# Mutating a minibinder against a FeoA family protein

A proline sits where a loop of the target runs into a strand, and the binder lays a helix across its ring. The target is a FeoA family protein from Sphingomonadales, and the binder is a 79-residue minibinder. All structures here, and all judgments of stronger, weaker or unchanged binding, are computed rather than measured.

Target sequence: MRLNEMPLKKATVITDIDWSALPPEIGRRLRDLGFHKGAEVELQHFAPISRDPIACRVDRILIAIRQQEASVISVKDPDAAPEPALSEKASSSRSTVGQA

Starting binder: SNSPDEEEAARTVAKMARAAVRELKGEEGEDEDGEKVAFAAGNIDELREIGRMLLVDLELYKDKYPELYEKLKEVLERN

In silico complex, binder last:
Amino acid sequence: MRLNEMPLKKATVITDIDWSALPPEIGRRLRDLGFHKGAEVELQHFAPISRDPIACRVDRILIAIRQQEASVISVKDPDAAPEPALSEKASSSRSTVGQA
Amino acid sequence: SNSPDEEEAARTVAKMARAAVRELKGEEGEDEDGEKVAFAAGNIDELREIGRMLLVDLELYKDKYPELYEKLKEVLERN
Repeated sequence: MRLNEMPLKKATVITDIDWSALPPEIGRRLRDLGFHKGAEVELQHFAPISRDPIACRVDRILIAIRQQEASVISVKDPDAAPEPALSEKASSSRSTVGQA
Repeated sequence: SNSPDEEEAARTVAKMARAAVRELKGEEGEDEDGEKVAFAAGNIDELREIGRMLLVDLELYKDKYPELYEKLKEVLERN
């Protein structure tokens, strides 16, 4: 699920960021703000009329981010079944197709 | 009633707008309640684009934040 699709005020964890889909300067900015695989993020209040920007919290910082950047950030569905913390990249090179 | 959700939305927009004004003026700082606000913008043009989005949103709350609205508008119109 994508960051811009999250329910408000639910914490989750970043599972992946498609850095190649971002301009390099924005990618650097996101890294500086604490956006990394494994980082905790919570979608806060959002813009009342426009789709942009949206607000999220990472490491106690309130961050204004556009939906186009938020859409390249993958997060764990907070309502999904629990998964092992070590299964993301530590496994063998073959991805598990049964993991939805 | 609807005032808690509207108040939270208005506060969030205002916090982001104040931070945008500060950053567009080249200043660093925290919001009045000590919360740090930052922008996912890699350059000034992207920050100005976000600022214009915030100005649209802030117009809904212009009666509540008239000075902030005018300040953000001025900063976005810099010469």

That proline is target P53, covered by binder helix 2. The binder's strand pairs with the backbone of target L62 and A64, while helix 1 reaches target K9 and H45. Each variant is made from the best design so far, the parent sequence.

## K36→I

Binder loop residue K36 rests on target I61 and shares a backbone hydrogen bond with target L62. The K36→I variant is predicted to bind about as well, so the parent sequence stays. Isoleucine keeps both contacts, suggesting that neither needs a positive charge.

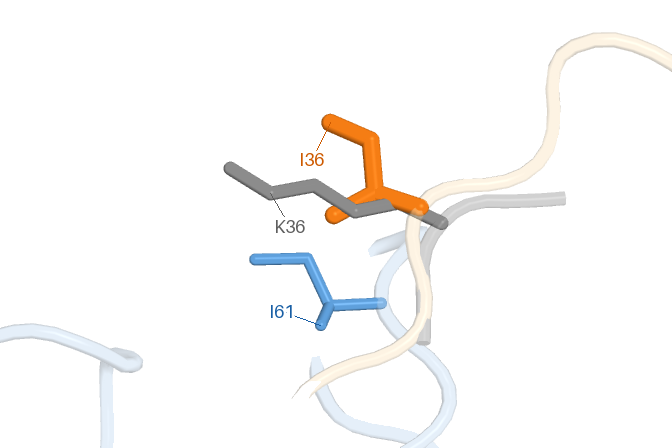
K36→I beside target I61, with the old side chain gray, the new one orange and target residues blue. In every panel, a dashed line is a polar contact in that particular model; the text counts only contacts that most of the models share.

## F39→Y and G42→H

Binder strand residue F39 contacts target A64 and R29, while loop residue G42 only grazes target E25 and I26. Bearing both mutations, the binder is expected to bind less strongly, and they are dropped. Tyrosine keeps the old contacts, but H42 settles against target E25 and I26 as binder E46 leaves them. Histidine may crowd this corner, though neither mutation is tested alone.

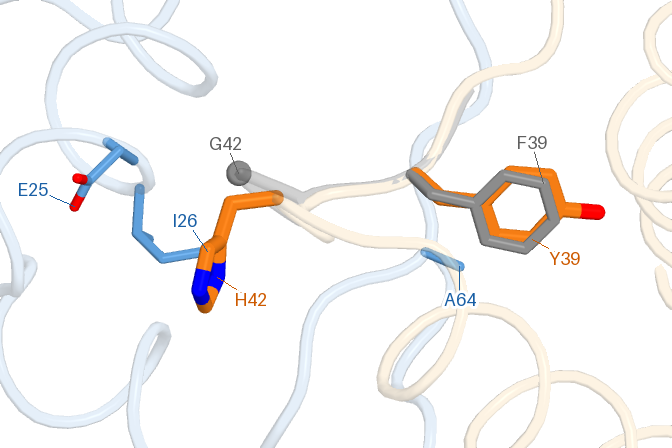
F39→Y and G42→H with target E25, I26 and A64.

## A40→R

Just past the binder's strand, A40 pairs with the backbone of target A64 and touches target I65. Engineered into the parent sequence, A40→R greatly loosens predicted binding and is discarded. Arginine gains a salt bridge to target E69 but lies close to target R66. Its bulk and that repulsion probably outweigh the gain.

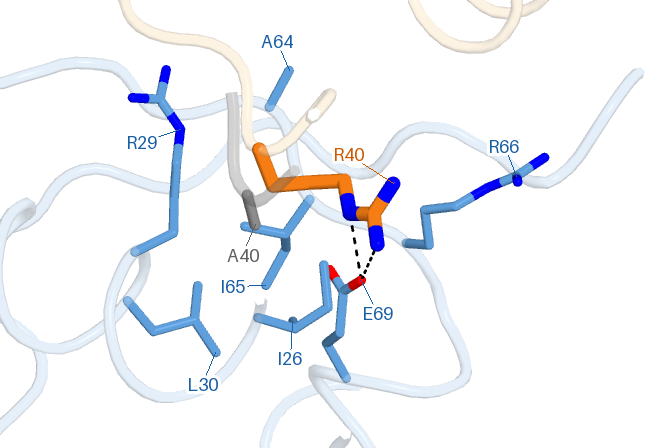
A40→R among target I26, R29, L30, A64, I65, R66 and E69.

## E8→D

Binder E8, in helix 1, forms a salt bridge with target K9. The modelled interaction of the E8→D variant keeps the strength of the parent sequence, which stays in place. Aspartate still makes the bridge, so the shorter acid apparently suffices.

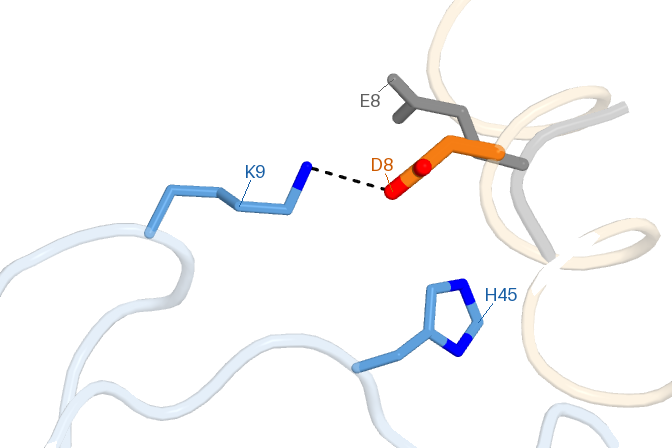
E8→D near target K9 and H45.

## L60→H

Binder L60, in helix 2, lies against target loop residues P48 and I49. Carrying L60→H, the binder is predicted to bind like the parent sequence, and leucine stays. Histidine touches only target I49, hinting that the proline contact is dispensable.

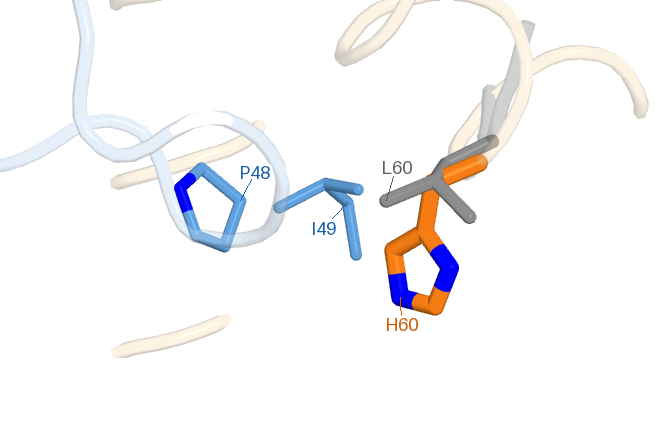
L60→H beside target P48 and I49.

## K36→E and A38→V

Binder K36 and A38 both pair with the backbone of target L62, and A38 also with target A64. The double variant binds worse in the prediction and is set aside. V38 reaches target L33, but E36 loses its backbone hydrogen bond, and binder M16 and M53 lose packing. Frayed strand pairing is a plausible cause, although either mutation could be responsible.

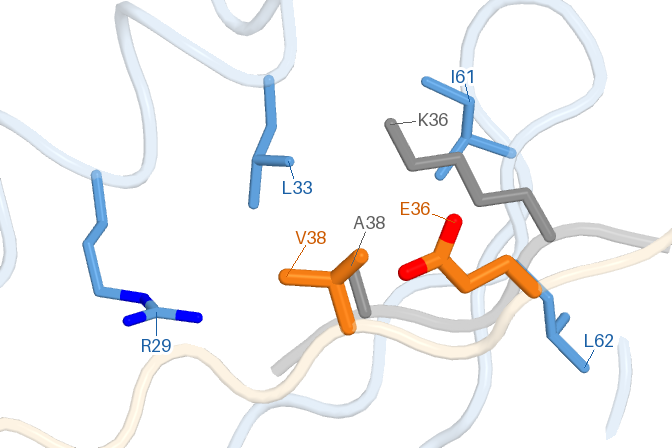
K36→E and A38→V with target R29, L33, I61 and L62.

## T12→I

Binder T12, in helix 1, leans on target H45. With T12→I, computed binding strength is essentially unchanged, so threonine remains. Isoleucine adds a contact with target Q44, but this polar patch may offer a hydrophobic group little reward.

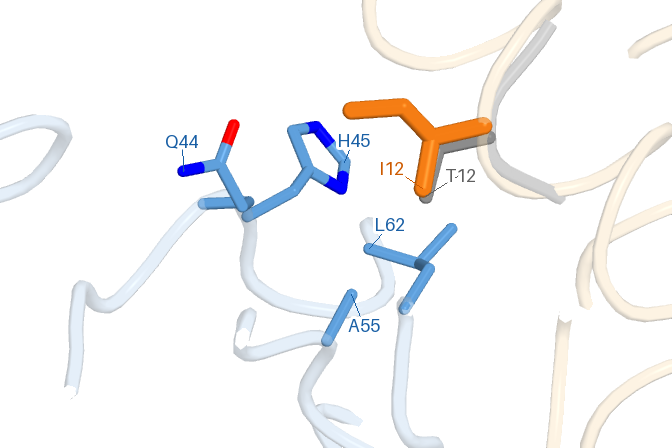
T12→I with target Q44, H45, A55 and L62.

## A40→V

Binder A40 meets target I65 beside its backbone bond to target A64. Introduced into the parent sequence, A40→V preserves predicted binding and is not adopted. Valine adds target I26 and L30, while binder E46 and M53 lose contacts. A compact hydrophobic residue seems to fit, with gains and losses perhaps cancelling.

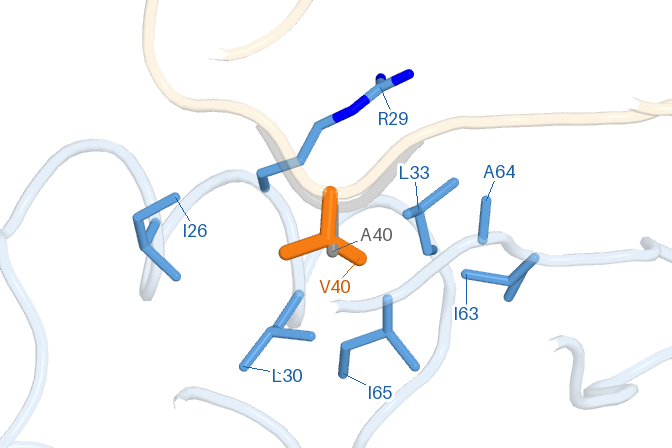
A40→V among target I26, R29, L30, L33, I63, A64 and I65.

## M16→L and A41→N

Binder M16, in helix 1, covers target A55 and A64, while loop residue A41 hardly reaches target R29. This variant's interaction is expected to match that of the parent sequence, and neither mutation is kept. Leucine trades target A55 for L62, and asparagine meets target I26 as binder E46 leaves it. This looks like an even exchange of packing.

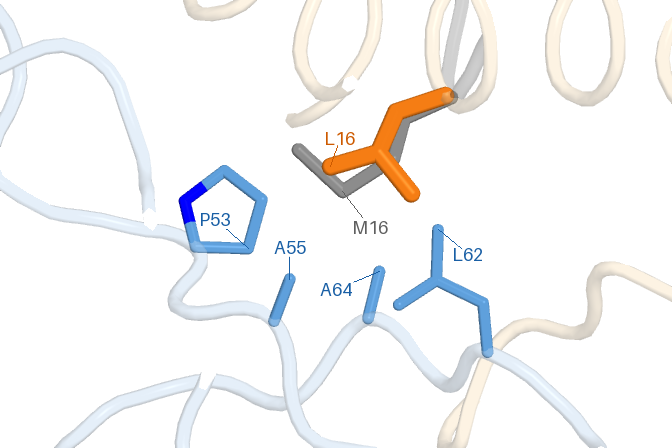
M16→L with target P53, A55, L62 and A64.

## L60→Y

Binder L60 contacts the nonpolar side chains of target P48 and I49. Carrying L60→Y, the binder is modelled to bind like the parent sequence, which is retained. The ring covers the same pair, so this position appears tolerant of different shapes.

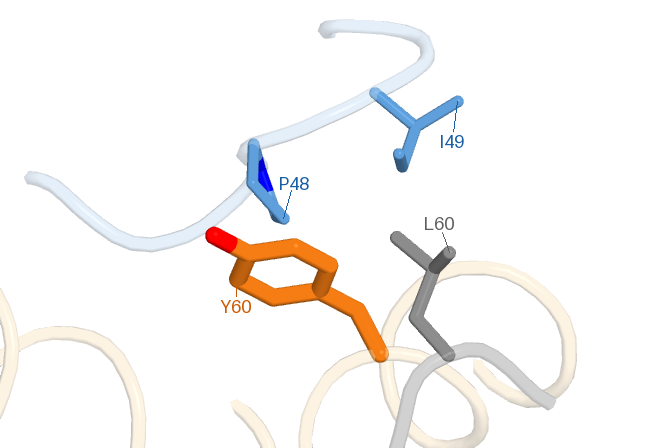
L60→Y beside target P48 and I49.

## A38→K and I50→Y

Binder A38 contributes backbone pairing, and I50, in helix 2, sits against target P53 and R66. The variant is predicted to bind better and becomes the parent sequence.

K38 keeps the pairing and lies along target L33 and I61, presumably using its hydrocarbon stem. Y50 retains the old contacts, extends to target A64 and I65, and hydrogen bonds to the backbone of target R66. A broad ring with a polar tip seems suited to this surface, but this variant alone cannot divide the credit.

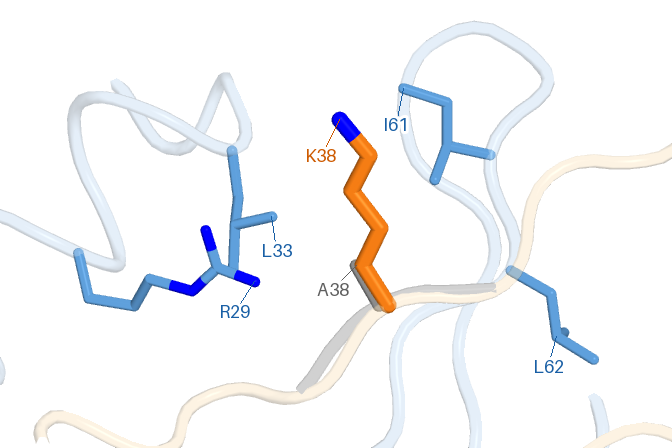
A38→K with target R29, L33, I61 and L62.

## A41→L and D57→Y

Binder A41 skims target R29, and D57, in helix 2, hydrogen bonds to the side chain and backbone of target S50. Bearing both mutations, the binder is predicted to bind far less strongly, and the pair is rejected. Y57 instead meets target F46, A47 and P48, while binder Y50 loses its hold on target I65 and R66. Added bulk at either position may shift the binder.

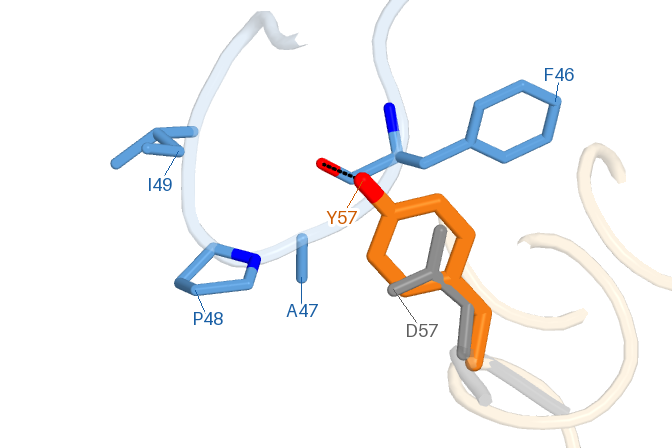
D57→Y near target F46, A47, P48 and I49, with the old binder laid onto the new pose.

## M16→L

In the current parent sequence, binder M16 touches target A55. On its own, M16→L preserves computed binding, so methionine stays. Leucine adds target L62, while binder E46 loses a salt bridge to target R66. Either hydrophobic side chain seems adequate here.

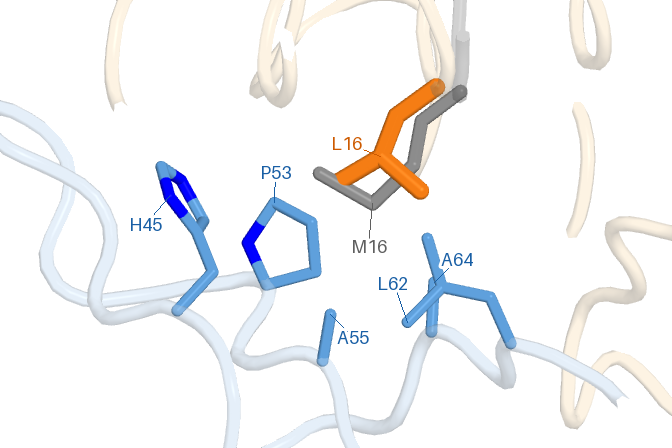
M16→L with target H45, P53, A55, L62 and A64.

## K38→V and Y50→I

Binder K38 lies on target L33 and I61, and Y50 spans target P53 and A64 through R66. The variant's predicted interaction loses a great deal of strength, and both mutations are dropped. Valine keeps lysine's contacts, whereas isoleucine gives up target A64, I65 and the hydrogen bond. That points toward the missing tyrosine, without excluding a cost from valine.

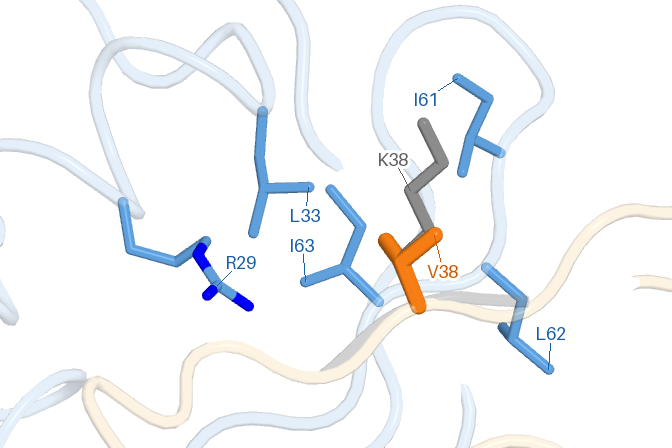
K38→V with target R29, L33, I61, L62 and I63.

## K38→L

Binder K38 is a charged residue resting on hydrophobic target L33 and I61. Carrying K38→L, the binder is expected to bind like the parent sequence, and lysine remains. Leucine preserves the packing and backbone pairing, suggesting that the charge is unnecessary.

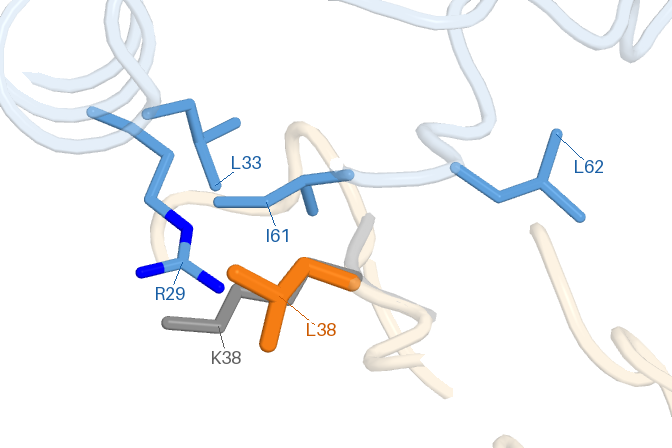
K38→L with target R29, L33, I61 and L62.

## Y50→Q

Binder Y50 covers target P53, A64, I65 and R66, bonding to the arginine's backbone. The Y50→Q variant is predicted to bind worse and is not kept. Glutamine touches only target P53 and R66, without the hydrogen bond, and binder M53 loses contact with both. This single mutation supports a role for tyrosine, probably because its rigid ring both fills the space and positions the hydroxyl.

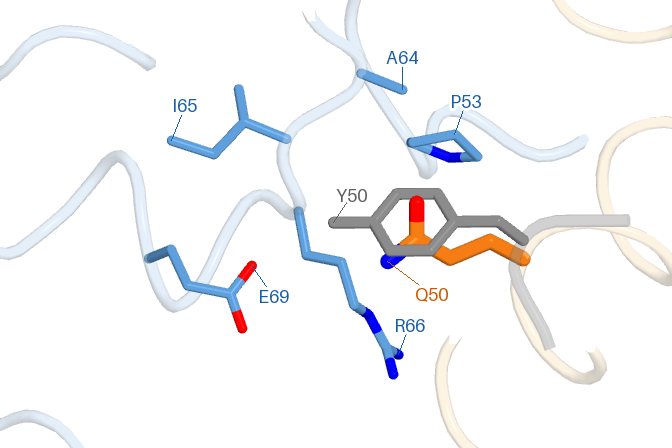
Y50→Q with target P53, A64, I65, R66 and E69.

## D57→N

Binder D57 holds the target loop through hydrogen bonds to S50. With D57→N, the binder is predicted to bind more strongly, and this becomes the parent sequence. Asparagine nestles against target A47 and I49 and bonds to the backbone of target I49 and D52, while binder Y61 gains target P48. Unlike a carboxylate, the amide can donate hydrogen bonds, which may suit this loop. Removing a negative charge near target D52 could also help.

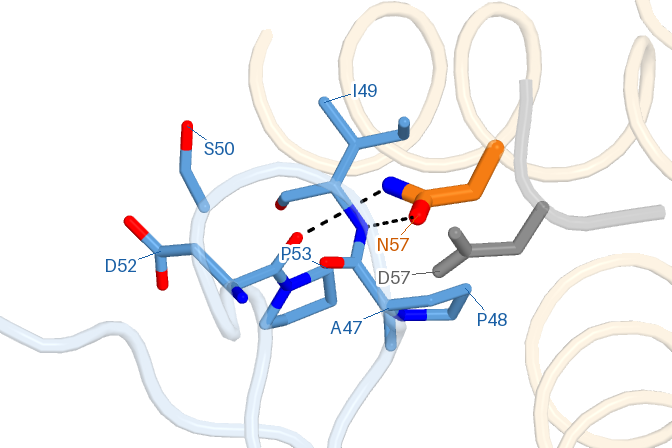
D57→N with target A47, P48, I49, S50, D52 and P53.

## K15→R and N57→T

Binder K15, in helix 1, touches target L62, while N57 bonds to the target loop's backbone. Engineered into the parent sequence, these mutations loosen predicted binding and are discarded. Arginine leaves target L62 and sits near the like charge of target R57. Threonine loses the loop hydrogen bonds and touches only target F46. Either change could explain the decline.

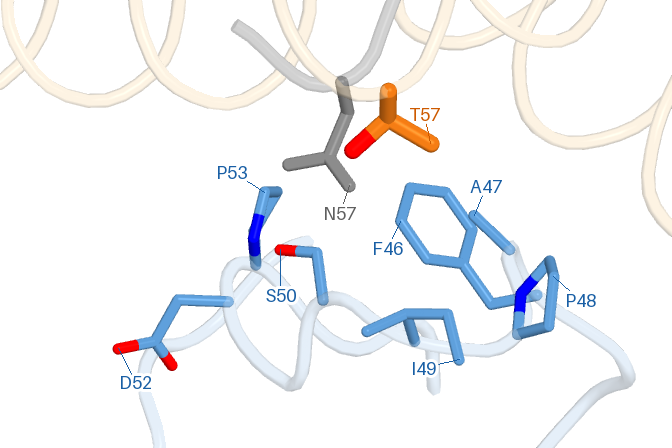
N57→T with target F46, A47, P48, I49, S50, D52 and P53.

## The resulting design and what the target wants

The best design carries A38→K, I50→Y and D57→N, and is predicted to bind far better than the starting binder.

Final sequence: SNSPDEEEAARTVAKMARAAVRELKGEEGEDEDGEKVKFAAGNIDELREYGRMLLVNLELYKDKYPELYEKLKEVLERN

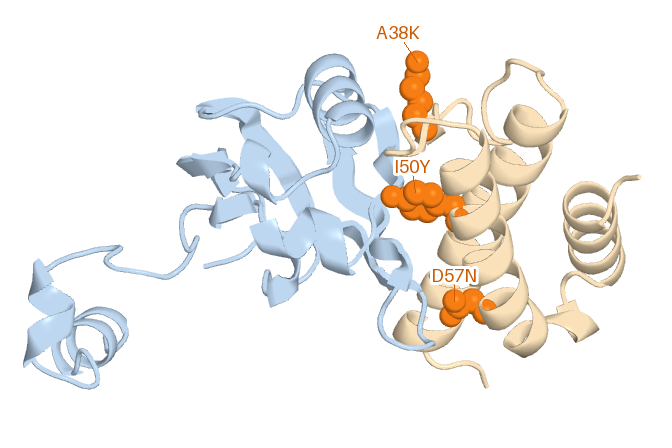
The final complex, with the target pale blue, the binder pale orange and side chains that differ from the start as orange spheres.

The predictions favor a binder whose positions 36, 38 and 40 pair with the backbone of target L62 and A64. Position 38 does well with lysine or leucine lying across target L33 and I61, and position 40 with compact alanine or valine. In helix 2, they favor tyrosine at 50, reaching from target P53 to the backbone of target R66, and asparagine at 57, bonding to the target loop's backbone. Binder positions 8, 12, 16 and 60 tolerate the replacements tried without a predicted gain.

The predictions argue against arginine at binder position 40 and against giving up the tyrosine at 50. Histidine at 42, glutamate at 36, valine at 38, arginine at 15, and tyrosine or threonine at 57 also look risky, though each appears only alongside another mutation.